# Mutating a helical minibinder against a Leptospira response regulator

The starting design is a 69-residue helical minibinder that lies against a largely helical face of its target, a response regulator from Leptospira. Every structure and every verdict on binding here is computed, not measured.

Target sequence: MSKLNVLVVEDEIITAMVVKRELEKMGCNVLNLATSGEDAVRIAKADRPDLILMDITLAGEIDGVTAASEIKQEIDIPIVFVTGYQDSVTRERAARTNPLGFFIKPLQIAQLKDLIESNFEIL

Starting design: SAFEVRLKYLQLLSNLLYNPEQREKLSKELRKKFKKQYKEAIKDFVKFAKKNGSKYEDEVKELEDYLNQ

Folding the sequences together gives this model.
């Protein structure tokens, strides 16, 4: 059975390594990390992952919500937002991208596992 | 594992320093103390990862660049 290909978009490297490790323990294949919204869009178009974990606050010119919108204009890939505390305006912007899920940091791995197992033939 | 323990410790320190909700609760003195501990923990992690082989070579490079700021 093919592994689930996941793109992790996170500009904080320790957080990215923790999430990568936990996804690998679940049997996922984690693509090269993206640290900006621009890289997320480029990599998503090139590699077409099965799932994107997207931090909203990213380095560069665009945030994770804008990146998600740009990706979804071209490709129907499930996106889960994982981010710190956000105001209601930003959370409403994220909801309009029709994400698969929305988690507040610190990410609880059990919630991530439940979401993946509920939505994908796993592993 | 020794790798996972180190990574979780780094995650704790990173959250204290860079999560706005947590950081705002820290005095300037504590922020300085935890920043020093974070850099020390990164140095230990990098040394451990290089010595024991790691598929996280790109992430280690980013952490080394952070130390040189």
């Amino acid at each position: 059975m093919s592994k689930l290909n996941v793109l992790v978009v996170e500009d904080e490297i320790i957080t990215a390594m923790v999430v990568k490790r936990e996804l690998e323990k679940m049997g996922c294949n984690v693509l090269n990390l993206a640290t900006s919204g621009e890289d997320a869009v480029r990599i998503a178009k090139a590699d077409r992952p099965d799932l994107i974990l997207m931090d909203i606050t990213l380095a560069g010119e665009i945030d994770g919500v804008t990146a998600a919108s740009e990706i979804k204009q071209e490709i129907d890939i499930p996106i889960v937002f994982v981010t710190g505390y956000q105001d209601s305006v930003t959370r409403e912007r994220a909801a309009r991208t029709n994400p698969l899920g929305f988690f507040i940091k610190p990410l609880q791995i059990a919630q991530l596992k439940d979401l993946i197992e509920s939505n994908f033939e796993i592993l | 594992s020794a790798f996972e323990v180190r990574l979780k410790y780094l995650q704790l320190l990173s959250n204290l320093l860079y999560n706005p909700e947590q950081r705002e609760k820290l005095s300037k003195e504590l922020r300085k103390k935890f920043k020093k501990q974070y850099k020390e923990a990164i140095k230990d992690f990098v040394k451990f990862a290089k010595k024991n082989g790691s598929k996280y070579e790109d992430e280690v490079k980013e952490l080394e660049d952070y130390l040189n700021q």

On binder helix 1, Phe3 rests on target Arg21, Glu4 pairs with target Arg21 and Lys25, Leu7 and Gln11 cover target Val18, and Leu10 meets target Ile14. Binder Ser14 and Tyr38 hydrogen-bond to target Glu12. Binder Phe45, Glu59 and Leu63 gather around target Met17, while the binder's loop residues Lys55 and Tyr56 reach target Glu24. All mutations are in the binder.

## 1. Y66E

Binder Tyr66, on helix 4, has no consistent contact with the target. Introduced into this binder, Y66E is a predicted setback for binding. The variant cannot be placed reliably on the target, so contacts do not explain the loss. The starting design remains the running best.

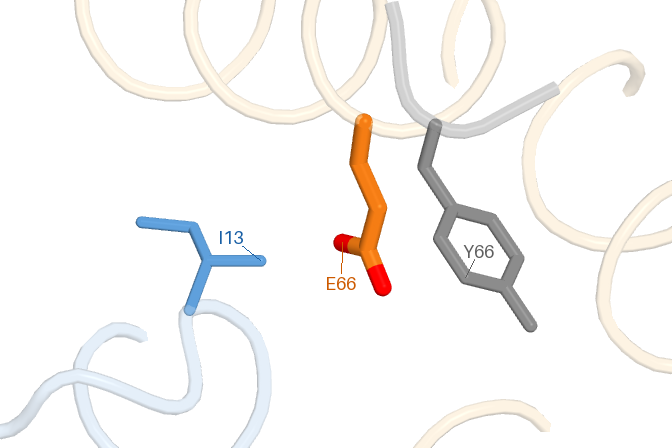
Y66E near target Ile13, with the old side chain in gray, the new one in orange and the target in blue. Dashes in these pictures mark polar contacts in a single prediction; the discussion ignores those that don't recur across predictions.

## 2. L7K

Binder Leu7, on helix 1, lies against target Val18. If L7K is introduced, binding is expected to weaken. No dependable pose emerges, but a charged lysine is probably a poor partner for a nonpolar valine. Leu7 stays.

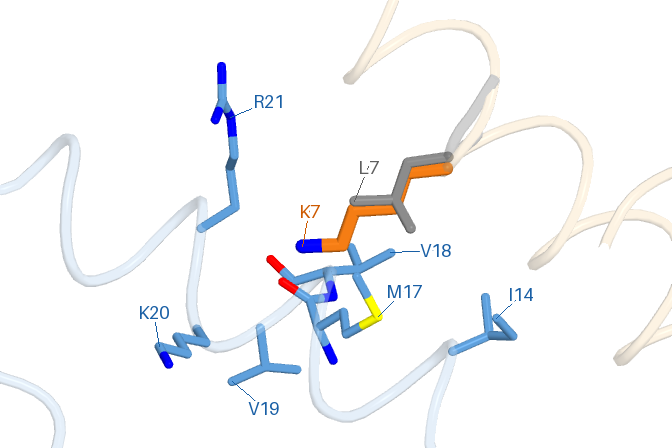
L7K laid onto the earlier design's pose, with target residues including Ile14, Met17, Val18 and Arg21.

## 3. L10F

Binder Leu10, a turn further along, touches target Ile14. The L10F change decreases predicted affinity and is dropped. The variant's placement is uncertain. Both side chains are hydrophobic, so the trouble may be the size or shape of the rigid ring.

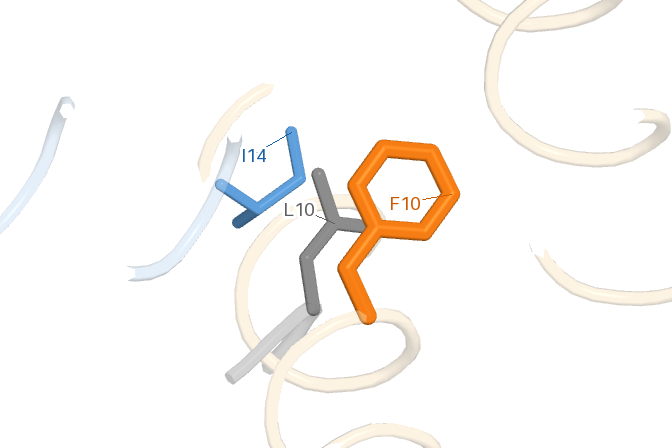
L10F beside target Ile14.

## 4. Y38R

Binder Tyr38, on helix 3, hydrogen-bonds to target Glu12 and leans on target Ile14. Of the running best and the Y38R variant, the better predicted binder is the variant, which is carried forward.

Arg38 forms a salt bridge with Glu12, and binder Ile42 comes onto Ile14. Binder Glu4 loses its bridge to target Arg21, and binder Leu63 leaves target Ile13. Meeting the Glu12 carboxylate with a positive charge likely outweighs those losses.

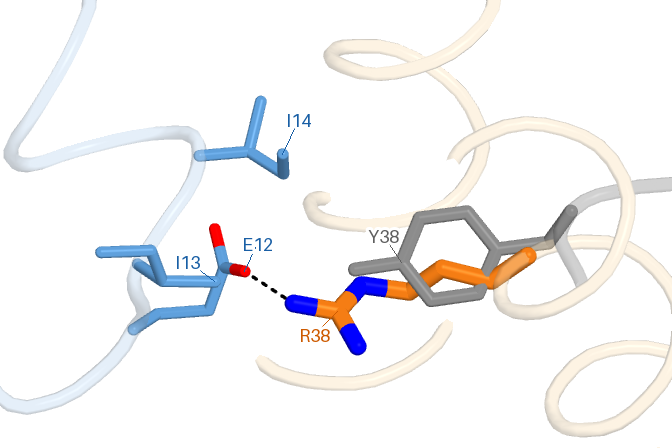
Y38R with target Glu12, Ile13 and Ile14.

## 5. Y18N

In the running best, binder Tyr18 on helix 1 rests against target Glu12. Y18N is a setback for modelled binding and is not kept. The short asparagine only grazes Glu12, the binder shifts, and its Ser14 and Arg38 lose their bonds to that glutamate, although contacts form elsewhere. The ring may help hold these polar partners in register.

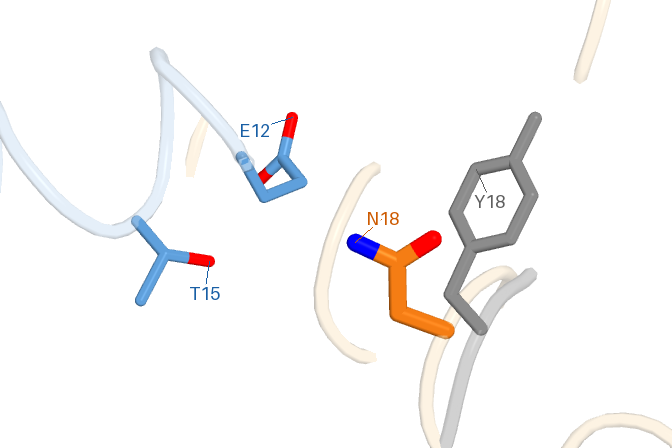
Y18N with target Glu12 and Thr15, the old binder laid onto the new pose.

## 6. E59W

Binder Glu59, on helix 4, touches target Met17 and at this stage pairs with target Arg21. If E59W is introduced, binding is predicted to improve, making this the new running best.

Trp59 lies across both Met17 and Arg21. Binder Glu4 regains Arg21, and binder Asp58 takes over from Glu62 in pairing with target Lys20, though it sits near the like-charged target Glu24. The broad indole probably suits the surface formed by methionine and the long arginine side chain.

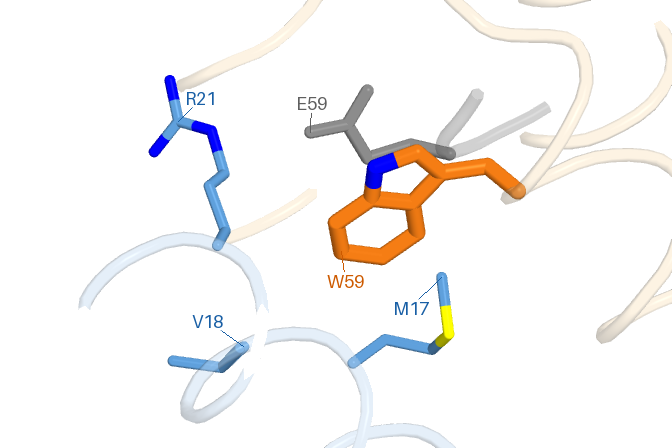
E59W with target Met17, Val18 and Arg21.

## 7. W59D

Binder Trp59 now covers target Met17 and Arg21. The W59D change sharply decreases computed affinity, so Trp59 stays. Aspartate still touches Met17 and forms a salt bridge with Arg21, but binder Glu4 and Asp58 lose their bridges. A charge pair here seems a poor substitute for a large packing surface.

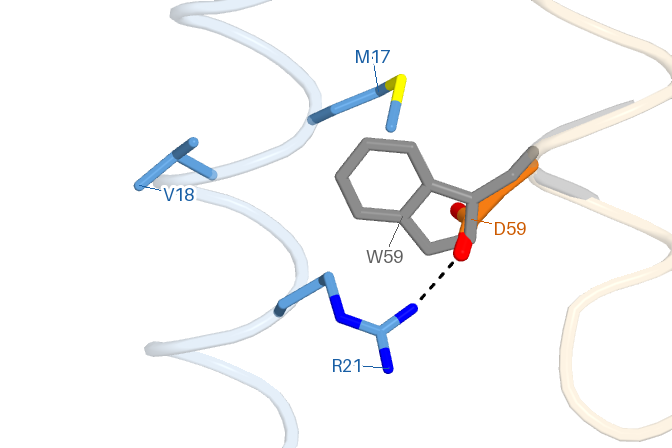
W59D beside target Met17, Val18 and Arg21.

## 8. R38F

Binder Arg38 pairs with target Glu12. Between the running best and the R38F variant, the stronger predicted binder is the running best. Phenylalanine settles against target Ile14 but offers the carboxylate neither a charge nor a hydrogen bond. The nonpolar contact apparently does not repay the lost salt bridge.

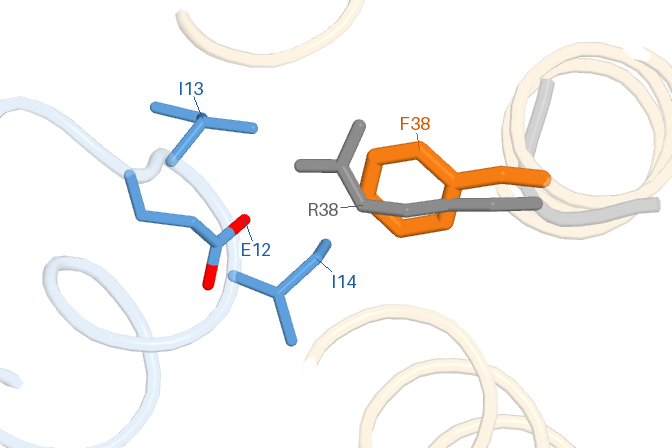
R38F with target Glu12, Ile13 and Ile14.

## 9. S14D

Binder Ser14, on helix 1, hydrogen-bonds to target Glu12. Introduced here, S14D is a large setback for predicted binding and is discarded. Aspartate puts its negative charge next to the glutamate's. The likely cost is twofold: a hydrogen-bond donor disappears, and repulsion takes its place.

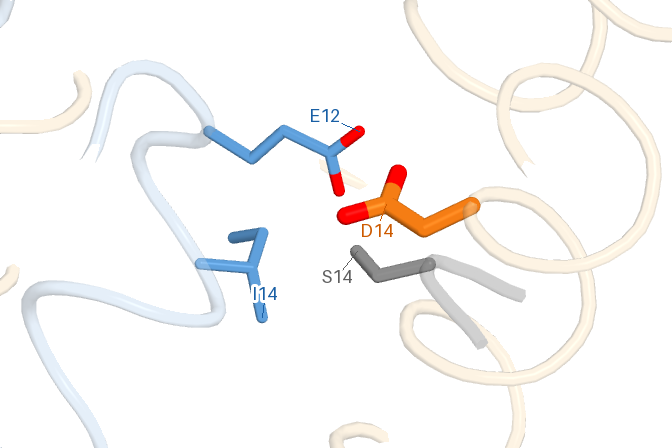
S14D with target Glu12 and Ile14.

## 10. R38N

Binder Arg38 still holds its salt bridge to target Glu12. If R38N is introduced, binding is expected to weaken greatly. Asparagine makes no lasting contact with the target, and binder Phe3 comes off target Arg21. Short and neutral, it supplies neither arginine's charge nor phenylalanine's packing, which may explain the steeper fall than with R38F. Arg38 stays.

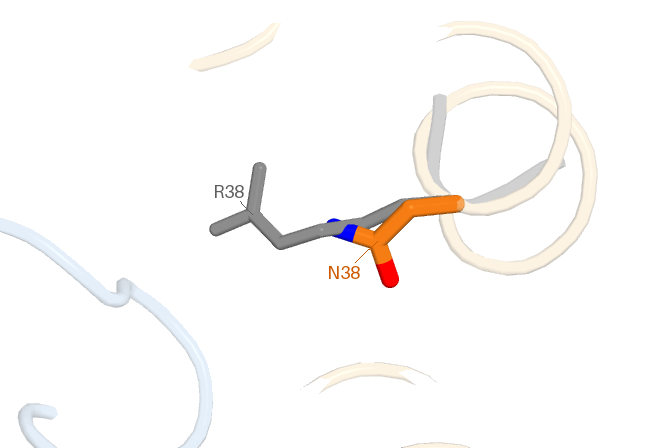
R38N, with the old binder laid onto the new pose and no target residue near enough to draw.

## 11. W59Y

Binder Trp59 spans target Met17 and Arg21. The W59Y change greatly decreases modelled affinity and is not kept. Tyrosine retains Met17 and hydrogen-bonds to target Glu24, but no longer lies on Arg21, and binder Glu62 loses its contact with Met17. Taken with the glutamate and aspartate results, this suggests that the site rewards the breadth of the indole, which a smaller aromatic ring cannot match.

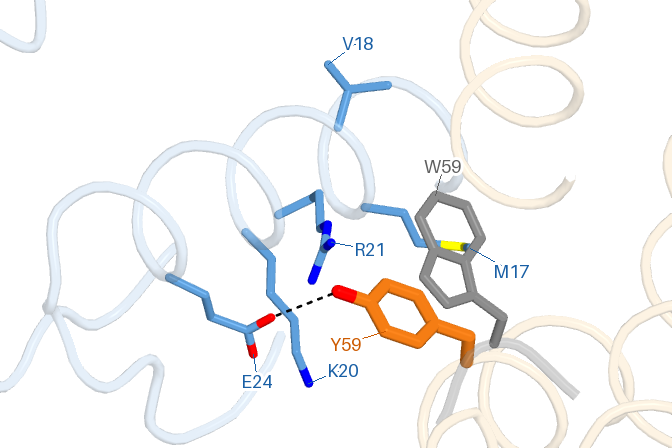
W59Y with target Met17, Val18, Lys20, Arg21 and Glu24.

## 12. E62R

Binder Glu62, on helix 4, touches target Met17 and Leu33. Of the running best and the E62R variant, neither is predicted to bind clearly better, so Glu62 stays. Arginine touches the same residues, and binder Asp58 is no longer close to target Glu24. The contact probably relies on the hydrocarbon stem that both side chains share, with the charged tip mattering little.

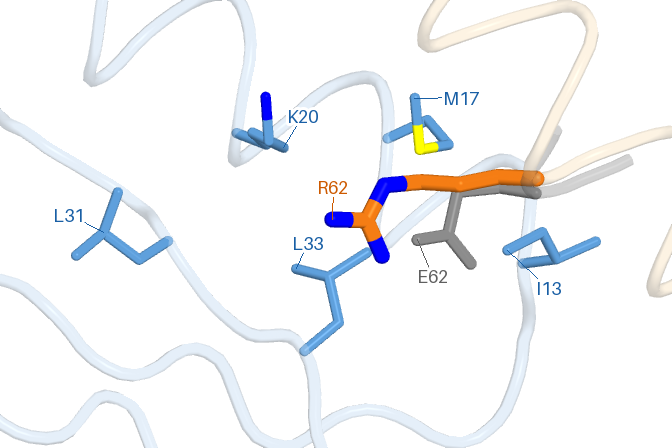
E62R with target Ile13, Met17, Lys20, Leu31 and Leu33.

## 13. I42W

Binder Ile42, on helix 3, sits against target Ile14. In this binder, I42W is a major setback for predicted binding and is dropped. The variant has no trustworthy pose to inspect. One possibility is that tryptophan is too bulky for the space around Ile14, which binder Leu10 also occupies.

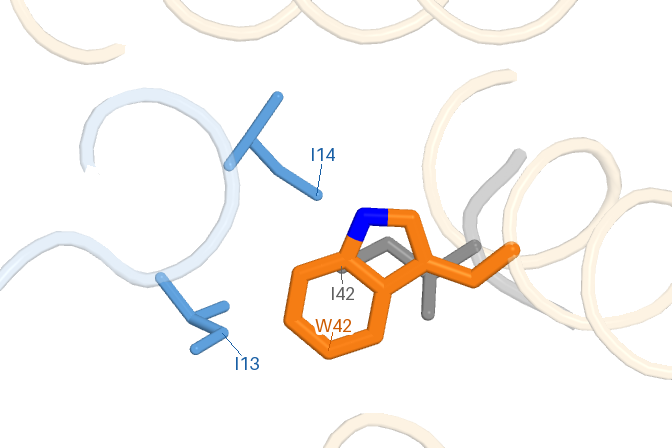
I42W near target Ile13 and Ile14.

## 14. N19I

Binder Asn19, in the loop after helix 1, has no persistent partner on the target. If N19I is introduced, binding is expected to improve, and the variant becomes the running best.

Ile19 nestles against Lys105 and Pro106 in a target loop, and binder Ser14 adds contact with target Ile14. The proline ring and the lysine's hydrocarbon stem likely give isoleucine a nonpolar surface that asparagine leaves unused.

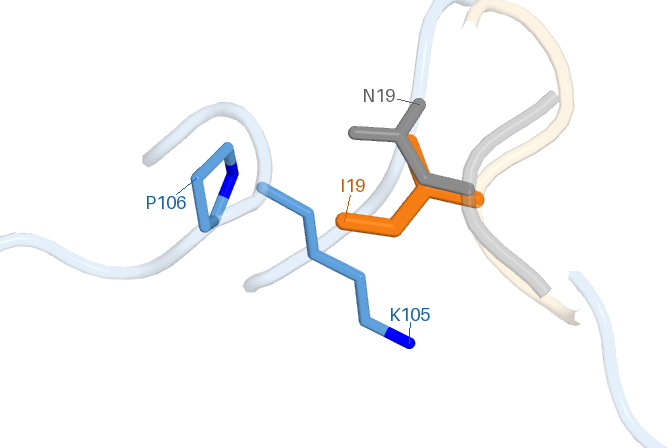
N19I with target Lys105 and Pro106.

## 15. F3Y

Binder Phe3, early in helix 1, rests on target Arg21. The F3Y change decreases predicted affinity, so Phe3 stays. Tyrosine does not maintain contact with the target, and neighboring binder Glu4 loses its bridge to Arg21. The added hydroxyl may favor a different ring position, loosening this end of the helix.

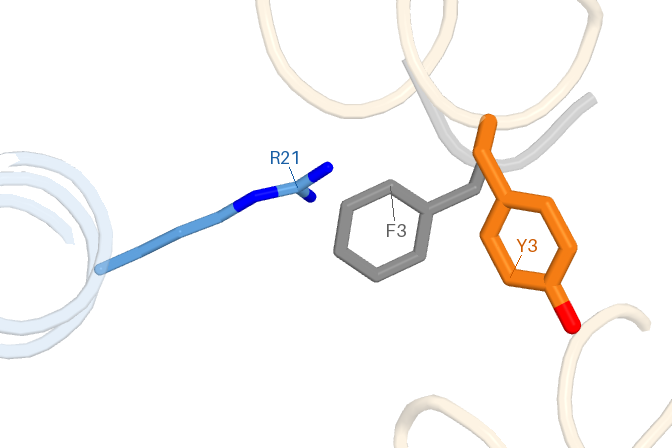
F3Y beside target Arg21.

## 16. K39R

Binder Lys39, on helix 3, makes no regular contact with the target. Between the running best and the K39R variant, predicted binding favors neither, and Lys39 is retained. Arginine also finds no partner. A swap that preserves charge outside the contact surface presumably leaves the interface as it is.

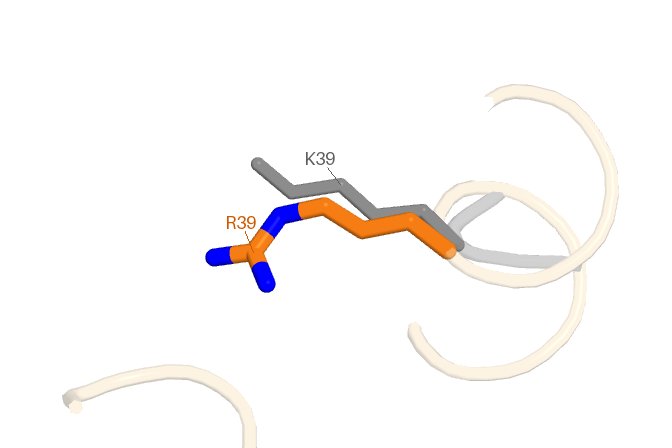
K39R, with no target residue close enough to be drawn.

## 17. Y66E

In the current running best, unlike the starting design, binder Tyr66 lies against target Ile13. Introduced into this background, Y66E is a large predicted setback for binding and is discarded. Glutamate finds no stable contact, the pose shifts, and binder Leu63, which had returned to Ile13, leaves it. The penalty may exceed that in variant 1 because the tyrosine now has packing to lose.

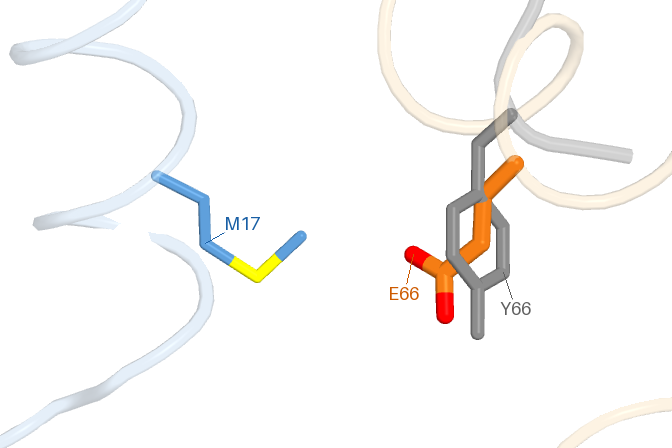
Y66E with target Met17, the old binder laid onto the new pose.

## 18. Y66M

Binder Tyr66 again starts out against target Ile13. If Y66M is introduced, binding is predicted to weaken greatly, so Tyr66 stays. Methionine touches both target Ile13 and Ile14, and nearby packing rearranges: binder Leu63 moves from Ile13 to Ile14, binder Glu62 gains Ile13, and binder Ser14 loses Ile14. These contacts do not readily explain so large a loss, though the flat ring may provide a fit that neither methionine nor glutamate reproduces.

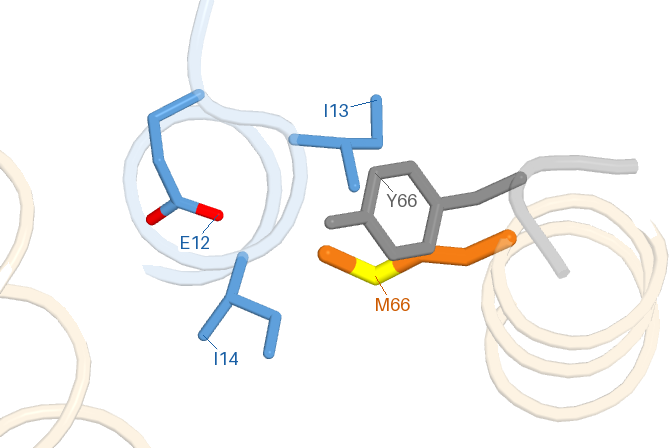
Y66M with target Glu12, Ile13 and Ile14.

## The overall best and what the target wants

The overall best is variant 14, carrying Y38R, E59W and N19I. It is predicted to bind far better than the starting design, and its interface is modelled with confidence.

Final design: SAFEVRLKYLQLLSNLLYIPEQREKLSKELRKKFKKQRKEAIKDFVKFAKKNGSKYEDWVKELEDYLNQ

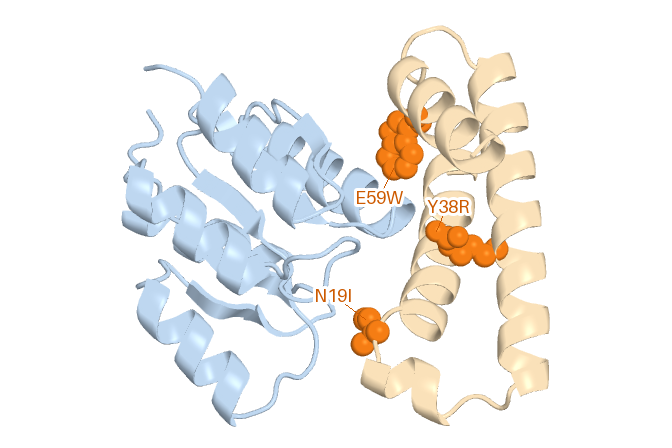
The whole final complex, with the target in pale blue, the binder in pale orange and the side chains that differ from the start as orange spheres.

Around target Glu12, the predictions favor a positive charge and a hydrogen-bond donor, supplied by binder Arg38 and Ser14, with the ring of binder Tyr18 alongside. They disfavor an acid at binder position 14, the neutral residues tried at 38, and a short asparagine at 18.

Over target Met17 and Arg21, they favor broad packing from binder Trp59 above either acid or tyrosine. Binder position 3 does better with phenylalanine than tyrosine, next to the salt bridge from binder Glu4 to Arg21.

On the nonpolar patch of target Ile13, Ile14 and Val18, they favor keeping the binder's aliphatic Leu7, Leu10 and Ile42 and its aromatic Tyr66. The changes to avoid are lysine at 7, bulkier rings at 10 and 42, and glutamate or methionine at 66.

At the target loop holding Lys105 and Pro106, they favor a hydrophobic side chain such as isoleucine at binder position 19. Arginine at binder position 39 or 62 makes little predicted difference, so added or altered charge appears useful mainly where it meets a partner such as target Glu12.